# Reading a nanobody's interface with a cold shock protein

An exposed phenylalanine sits on a strand of the target, a cold shock family protein from Pseudomonadota. Around it lie other aromatic side chains and loops carrying charged residues. The binder facing this surface is a 115-residue nanobody.

Target sequence: MTLGQSASHDYESPLRAAERQGRMAMPNGTVKWFNTTKGYGFIAPEGGGKDVFVHISAVEQAGLTGLSDDQKVTFDLIEGRDGRQMAGNLKPE

Starting nanobody: QVQLVESGGALVQPGGSLRLSCAASGFIENIIFVRWYRQAPGKEREWVAGMFVYDGEKSYEDSVKGRFTISRDDARNTVYLQMNSLKPEDTAVYYCNVETRGGYWGQGTQVTVSS

Folding the sequences together gives this model.
């Protein structure tokens, strides 16, 4: 995901992160909330567990402009640059 | 156009301390993360510390854990990195990063740890 600009070169896109985890099963989840103005939200994984952070860049990479409350999605768990797990390779169900 | 400017970099002896500052020239809305990165000569830029603004959770790269502290002063629109027990391997240009829907980078401040 380096956008060719310094603002995003150390912020790896969800697509690059998903390559590292492409063999993992894609978890299912339900969007708890997403705020396009703030640029992020959270997904509740199916079967429980900690809510998963999702950045708007991952949503845009999926061809979407945002996510709706209670929307069902599939996603990969990826590790961000700071060790935080987050959603990538999003697909609406 | 908002700019980030780092300051506080200096030459310091091993074991010393420095406090880096990162000031924004204007208001930045909807900040998600604030982070520090560093880049030593001939090496890739690497993440050092970060803070998730939503809940204030801080995180650190293993080699700096316990020595460095990230903090933020919302009133002054400034991010800090307190660096203690500095080592020669901490020598690098330090960059701040403010992530919103996009992101902002500073131009860097040089930290040199040498006898």
């Amino acid at each position: 995901m380096t956008l060719g600009q310094s603002a995003s070169h150390d912020y790896e896109s969800p697509l690059r992160a998903a390559e590292r985890q492409g063999r993992m099963a894609m978890p299912n989840g339900t969007v708890k909330w997403f705020n396009t103005t703030k640029g992020y939200g959270f997904i509740a994984p199916e079967g429980g567990g900690k809510d998963v952070f999702v950045h708007i860049s991952a949503v845009e990479q999926a061809g979407l402009t945002g996510l709706s409350d209670d929307q069902k999605v599939t996603f990969d768990l990826i590790e961000g640059r700071d060790g935080r797990q987050m959603a990538g390779n999003l697909k609406p169900e | 156009q908002v700019q980030l400017v780092e300051s506080g970099g200096a030459l310091v002896q091993p074991g010393g301390s420095l406090r880096l500052s990162c000031a924004a020239s204007g208001f930045i809305e909807n900040i998600i993360f604030v982070r520090w990165y560093r880049q030593a000569p001939g090496k890739e830029r690497e993440w050092v510390a970060g803070m998730f603004v939503y809940d204030g959770e801080k995180s650190y790269e293993d080699s700096v854990k316990g020595r460095f502290t990230i903090s933020r002063d919302d009133a002054r629109n400034t991010v800090y990195l307190q660096m203690n027990s500095l080592k020669p391997e901490d020598t690098a240009v330090y960059y701040c990063n403010v992530e919103t829907r996009g992101g902002y980078w500073g131009q860097g401040t040089q930290v040199t740890v040498s006898s």

All structures and changes in binding described here are computed, not measured. Numbering is sequential along each chain and follows no antibody scheme. Each mutant is built on, and compared with, the current lead, the best design so far.

## CDR3 and the edge of CDR2

Is G103E predicted to harm or help the complex? It helps, and this mutant becomes the current lead. Neither the glycine nor the glutamate at this CDR3 position keeps a steady contact with the target, so the contacts do not explain the gain.

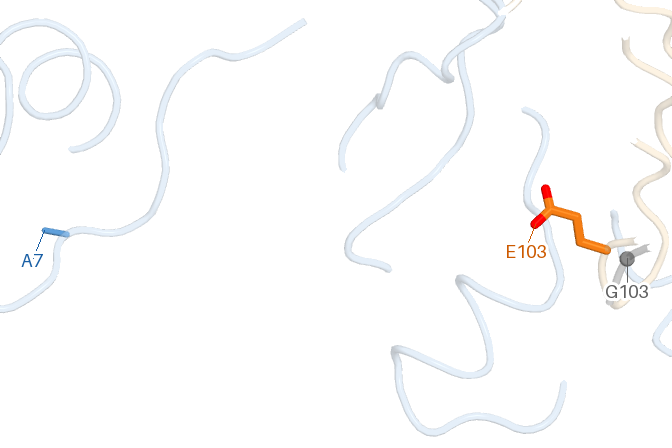
G103E near target A7, with the old side chain in gray, the new one in orange and the target in blue. These views use one predicted model apiece and draw its polar contacts as dashes; only those that persist from model to model count as bonds in the text.

Before T100M goes on an order sheet, is it expected to hurt binding? Yes, predicted binding suffers, so T100 stays. Both residues hydrogen-bond to target H55 through the CDR3 backbone, but in the mutant the neighboring R101 loses its contact with target I56. The β-branched threonine may hold the loop in shape better than a flexible methionine.

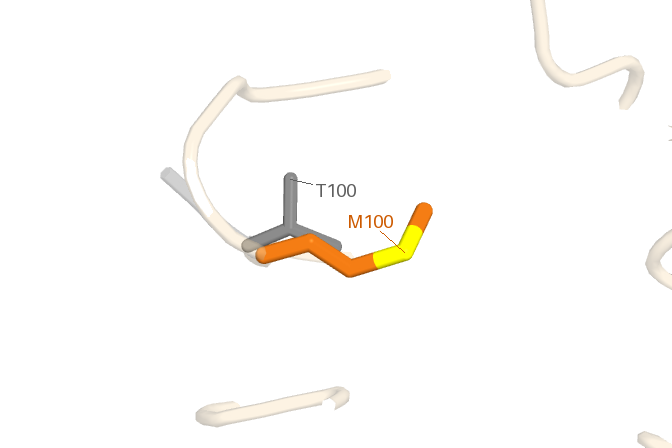
T100M, with the old binder laid onto the new pose and no target residue close enough to draw.

Up, down or flat: where do S59T and R101K together send predicted binding? Up, and both swaps join the current lead. In CDR2, S59 only grazes target D82, while T59 grazes R84 as well. In CDR3, lysine keeps arginine's hydrogen bond to the backbone of target T36 and its contact with I56. It also rests on target G39, but lacks the salt bridge to E60. That bridge seems dispensable, although neither swap can be credited alone.

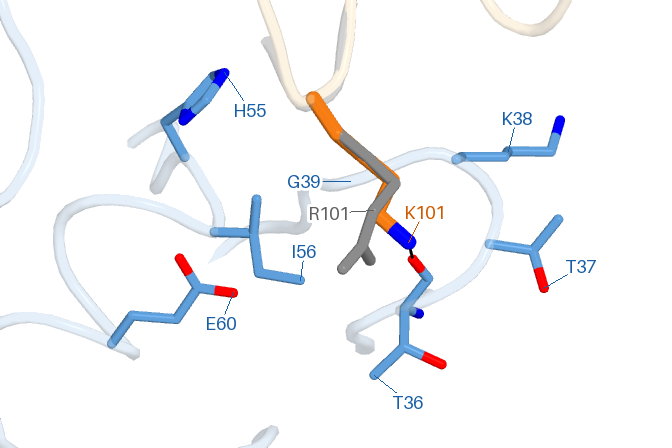
R101K among target T36, G39, I56, E60 and their neighbors.

## CDR1 and its neighboring loops

After I32L and F33H, does the modelled nanobody bind more or less avidly? Far less, it seems, and the pair is dropped. In CDR1, I32 lies against target G39, Y40 and F53, the exposed phenylalanine, while binder F33 meets target F53 and R84. In the mutant, L32 meets target F53, H55 and M86, and H33 hydrogen-bonds to D82. The whole nanobody moves, separating its W47 from target D82 and its F52 from target F42. Either swap could be responsible.

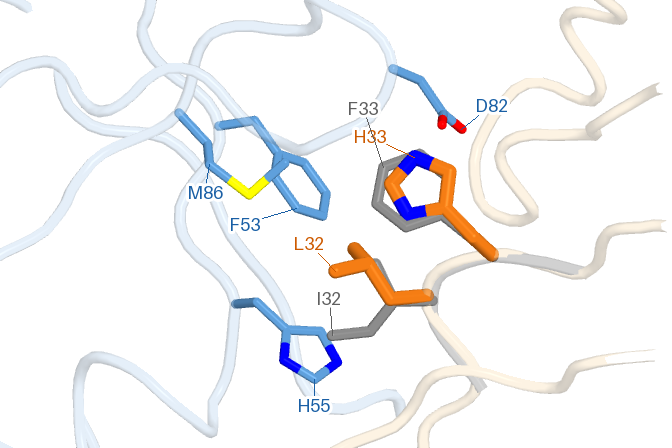
I32L and F33H with target F53, H55, D82 and M86, the old binder laid onto the new pose.

Does predicted binding go down with N30Y and K101Y? Yes, sharply, and neither is kept. In CDR1, Y30 touches target T37 and K38 but lacks the asparagine's hydrogen bond to the T37 backbone. Y101 retains target I56 while losing T36 and G39. The nanobody also shifts, and its E57 loses a backbone hydrogen bond to target R84. Bulky rings may fit poorly along this target loop, though their separate effects are unknown.

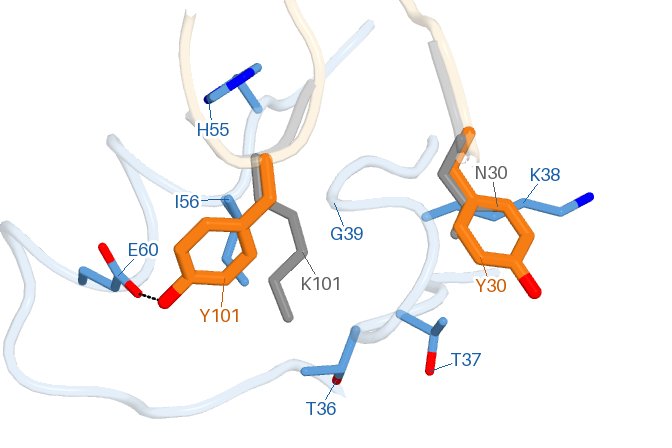
N30Y and K101Y beside the target's T36 to G39 stretch and I56.

What verdict describes the predicted effect of I32L alone? Decline, and a large one, so I32 stays. Leucine keeps target Y40 but loses G39 and F53. CDR3 loosens too, with T100 losing its bond to target H55 and K101 leaving target I56. Leucine and isoleucine are equal in size and similarly hydrophobic, which suggests that the position of the branch matters here.

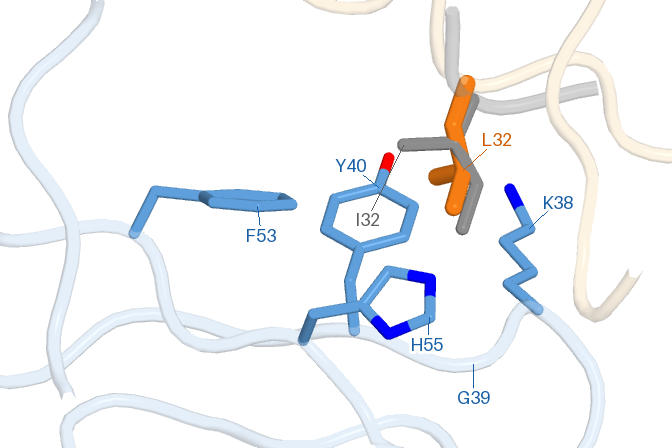
I32L with target K38, G39, Y40, F53 and H55.

Are F33Y and E99N together harmful or helpful in the model? Very harmful, and both are discarded. In the current lead, F33 rests on target F53 and R84, and E99 of CDR3 hydrogen-bonds to target H55. One swap adds a hydroxyl, and the other shortens a side chain and removes its charge. The mutant cannot be placed reliably on the target, so there are no new contacts to explain the loss.

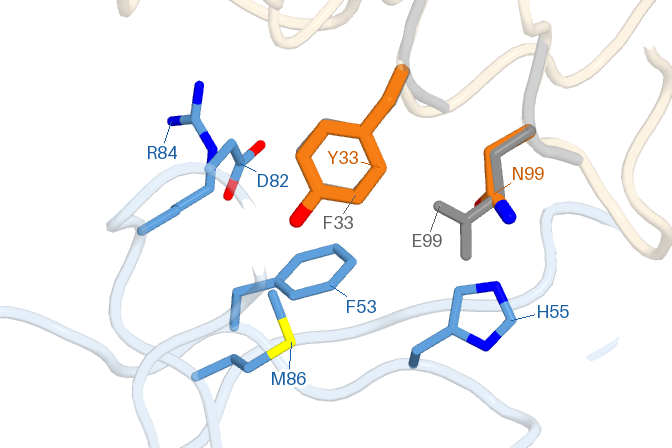
F33Y and E99N laid onto the earlier design's pose, near target F53, H55 and R84.

Would N30D be expected to cost any binding? Yes, predicted binding weakens, and N30 stays. Aspartate still touches target K38, but the hydrogen bond to the T37 backbone disappears. Asparagine's amide can donate a hydrogen bond and a carboxylate cannot, which probably outweighs any attraction to the nearby lysine.

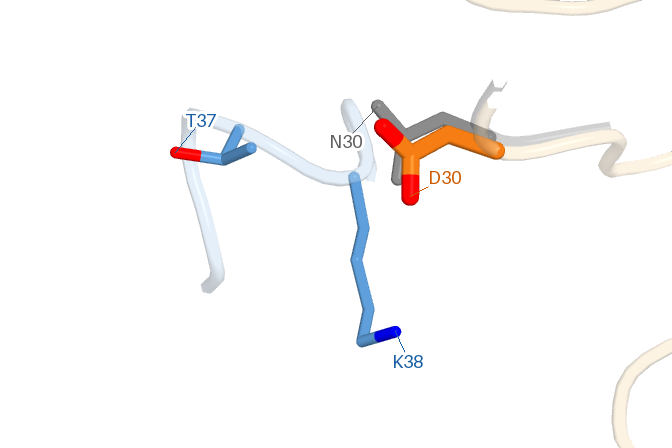
N30D with target T37 and K38, the old binder laid onto the new pose.

With R35N and F52Y, is computed binding up, down or flat? Far down, so the current lead stands. R35 in CDR1 forms a salt bridge with target D82, despite lying near the positive R81, whereas N35 hydrogen-bonds to target R84. In CDR2, Y52 keeps the phenylalanine's contacts with target F53 and R84 but loses Y40 and F42. Binder E57 and E99 also lose hydrogen bonds. The missing charge pair, the reduced aromatic packing or both could account for the drop.

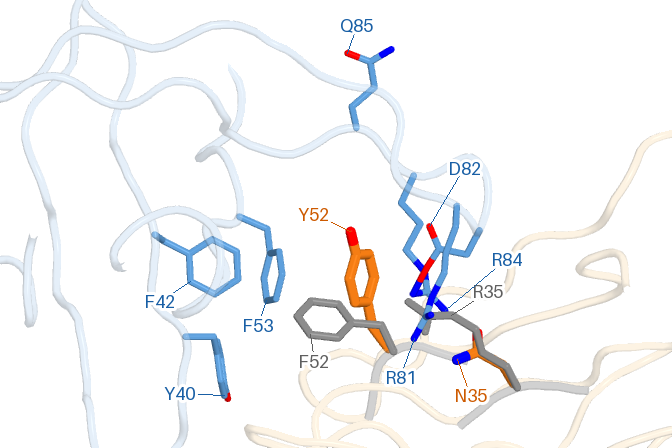
R35N and F52Y with target Y40, F42, F53, R81, D82 and R84.

## Around target G39 and I56

Does K101N leave the nanobody binding more or less avidly? Much less, according to the prediction, so K101 stays. Lysine reaches target T36, G39 and I56, while asparagine only brushes I56. Elsewhere, binder E99 settles against target H55, but E57 loses its backbone bond to target R84. A short polar side chain seems a poor substitute for lysine's long hydrocarbon stem.

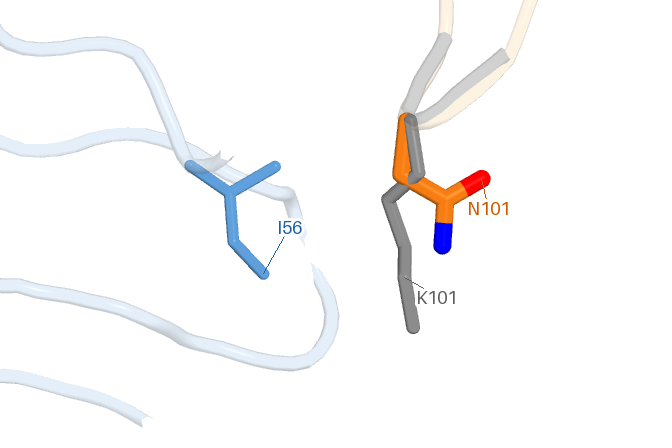
K101N near target I56, with the old binder laid onto the new pose.

Does binding fall in the model after I32W? Yes, steeply, and the swap is rejected. Isoleucine fits against target G39, Y40 and F53, but the tryptophan mutant has no trustworthy bound position. The indole may simply be too large for that space.

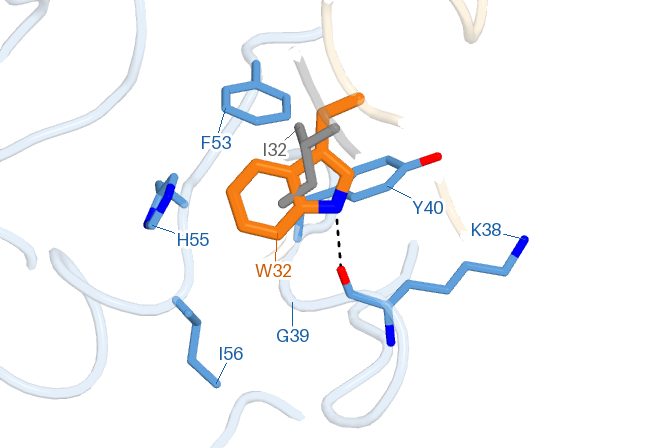
I32W among target G39, Y40, F53 and their neighbors.

What change in binding is predicted for K101L? None, or nearly none, and the current lead keeps its lysine. Leucine holds on to target I56 but gives up G39 and the T36 hydrogen bond, and binder T100 loses its bond to target H55. Set beside asparagine, this suggests that aliphatic packing on I56 matters more than charge or hydrogen bonding at this position.

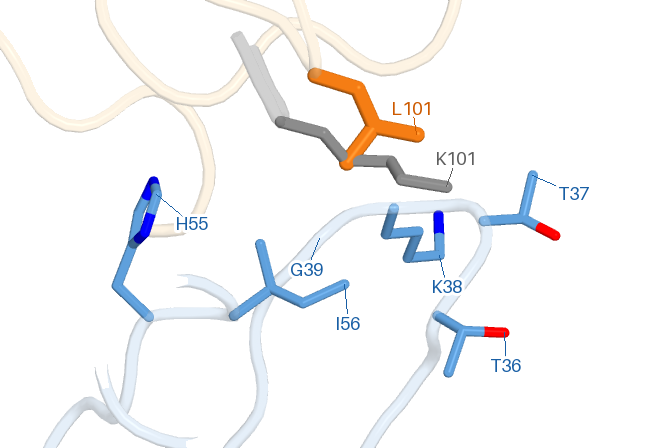
K101L with target T36 to G39, H55 and I56.

Is I32P helpful or harmful to the modelled complex? Severely harmful, so isoleucine remains. No reliable arrangement emerges to compare with its packing on target G39, Y40 and F53. Proline reaches less far and constrains the backbone, so it may distort CDR1.

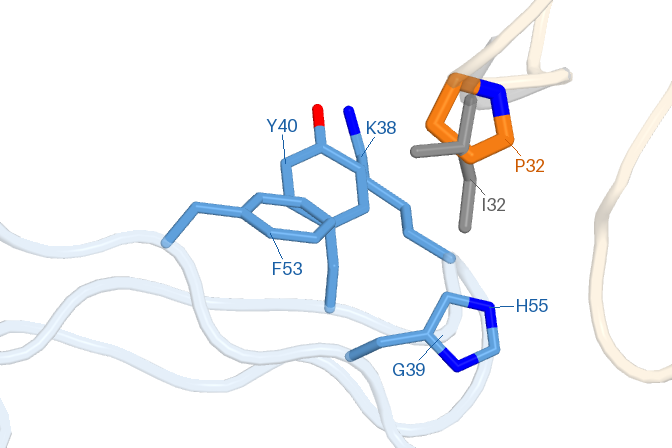
I32P laid onto the earlier design's pose, near target G39, Y40 and F53.

## The aromatic face and its flanking loops

If Y54S were ordered, should binding be expected to suffer? No, it is predicted to improve, and the swap enters the current lead. In CDR2, tyrosine lies against target W33, Y40 and F42, while serine just skims Y40. Losing those contacts does not explain a gain. Perhaps the smaller residue lets the rest of the nanobody sit more comfortably.

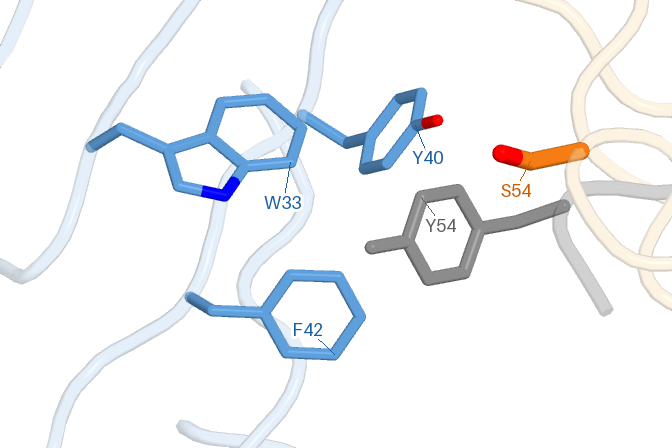
Y54S beside target W33, Y40 and F42.

Does F33M move predicted binding up, down or nowhere? Down, by a wide margin, and F33 is retained. The phenylalanine presses on target F53 and R84, whereas methionine makes only glancing contact with D82 and R84, and the nanobody changes position. A flat ring probably suits these aromatic and guanidinium partners better than a flexible chain does.

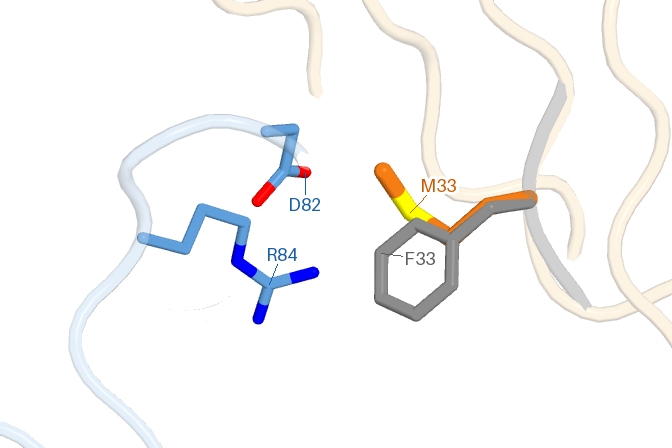
F33M with target D82 and R84, the old binder laid onto the new pose.

After N30R and E103D, is binding predicted to be tighter or looser? Far looser, and neither swap is carried forward. N30 touches target T37 and K38, while R30 keeps only K38, a residue of like charge. In the current lead E103 now forms a salt bridge with target R81, and D103 preserves it. The contacts change at position 30, but that does not establish which swap causes the loss.

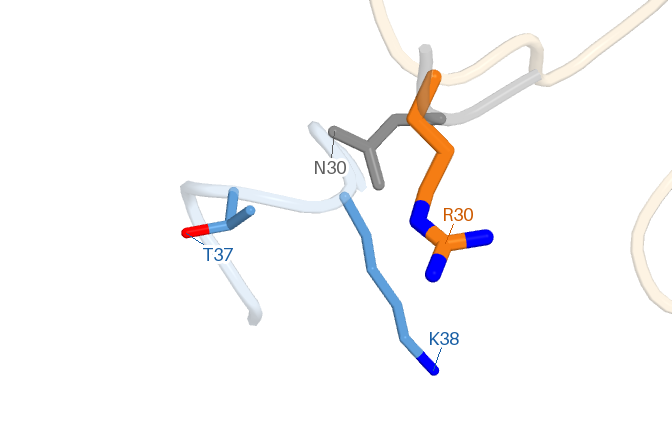
N30R beside target T37 and K38.

Does computed binding drop with F33I? Yes, it drops, and phenylalanine stays. Isoleucine trades target F53 and R84 for D82 as the nanobody shifts. Binder W47 and F52 gain contacts with target D82, but I32 leaves target F53, and F52 leaves target Y40 and F42. As with methionine, hydrophobicity alone appears insufficient to hold the nanobody on the aromatic face.

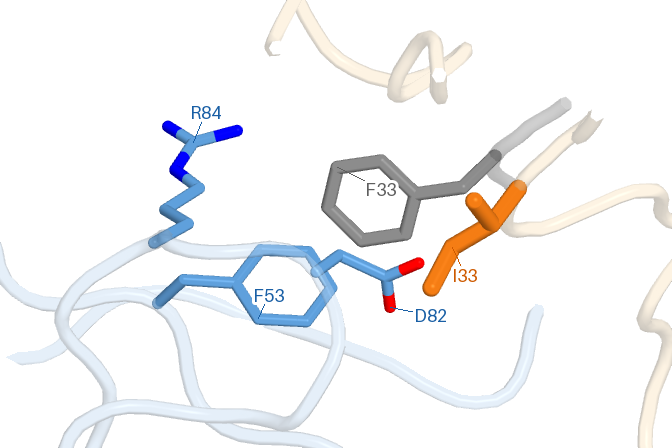
F33I with target F53, D82 and R84.

## The whole interface

The best design overall carries Y54S, S59T, R101K and G103E. Its predicted binding is far better than that of the starting nanobody, with moderate confidence in the modelled interface.

Final nanobody: QVQLVESGGALVQPGGSLRLSCAASGFIENIIFVRWYRQAPGKEREWVAGMFVSDGEKTYEDSVKGRFTISRDDARNTVYLQMNSLKPEDTAVYYCNVETKGEYWGQGTQVTVSS

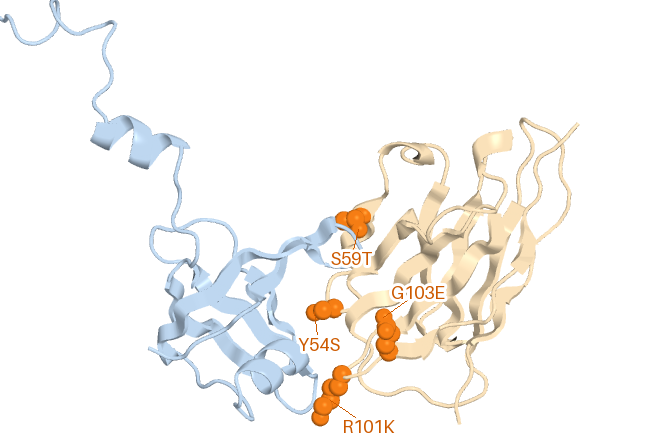
The final complex, with the target in pale blue, the binder in pale orange and the side chains that differ from the start as orange spheres.

The predictions favor a closely fitted hydrophobic center on target Y40, F42 and F53. The binder supplies it with isoleucine at 32 and phenylalanine at 33, supported by F52, whose role is not tested alone. Leucine, tryptophan and proline at 32 are best avoided, as are methionine and isoleucine at 33. At 54, a small serine is favored over tyrosine even though it touches less of the target.

Around that center, the predictions favor asparagine at binder position 30 beside target T37 and K38, and threonine at 100 beside target H55. Position 101 suits a side chain with enough aliphatic surface to meet target I56, such as lysine or leucine. Aspartate at 30, methionine at 100 and asparagine at 101 each weaken predicted binding. The favored design also hydrogen-bonds E99 to target H55 and matches the target's charges, pairing binder R35 with D82, E57 with R84 and E103 with R81, although the worth of each pairing by itself remains uncertain.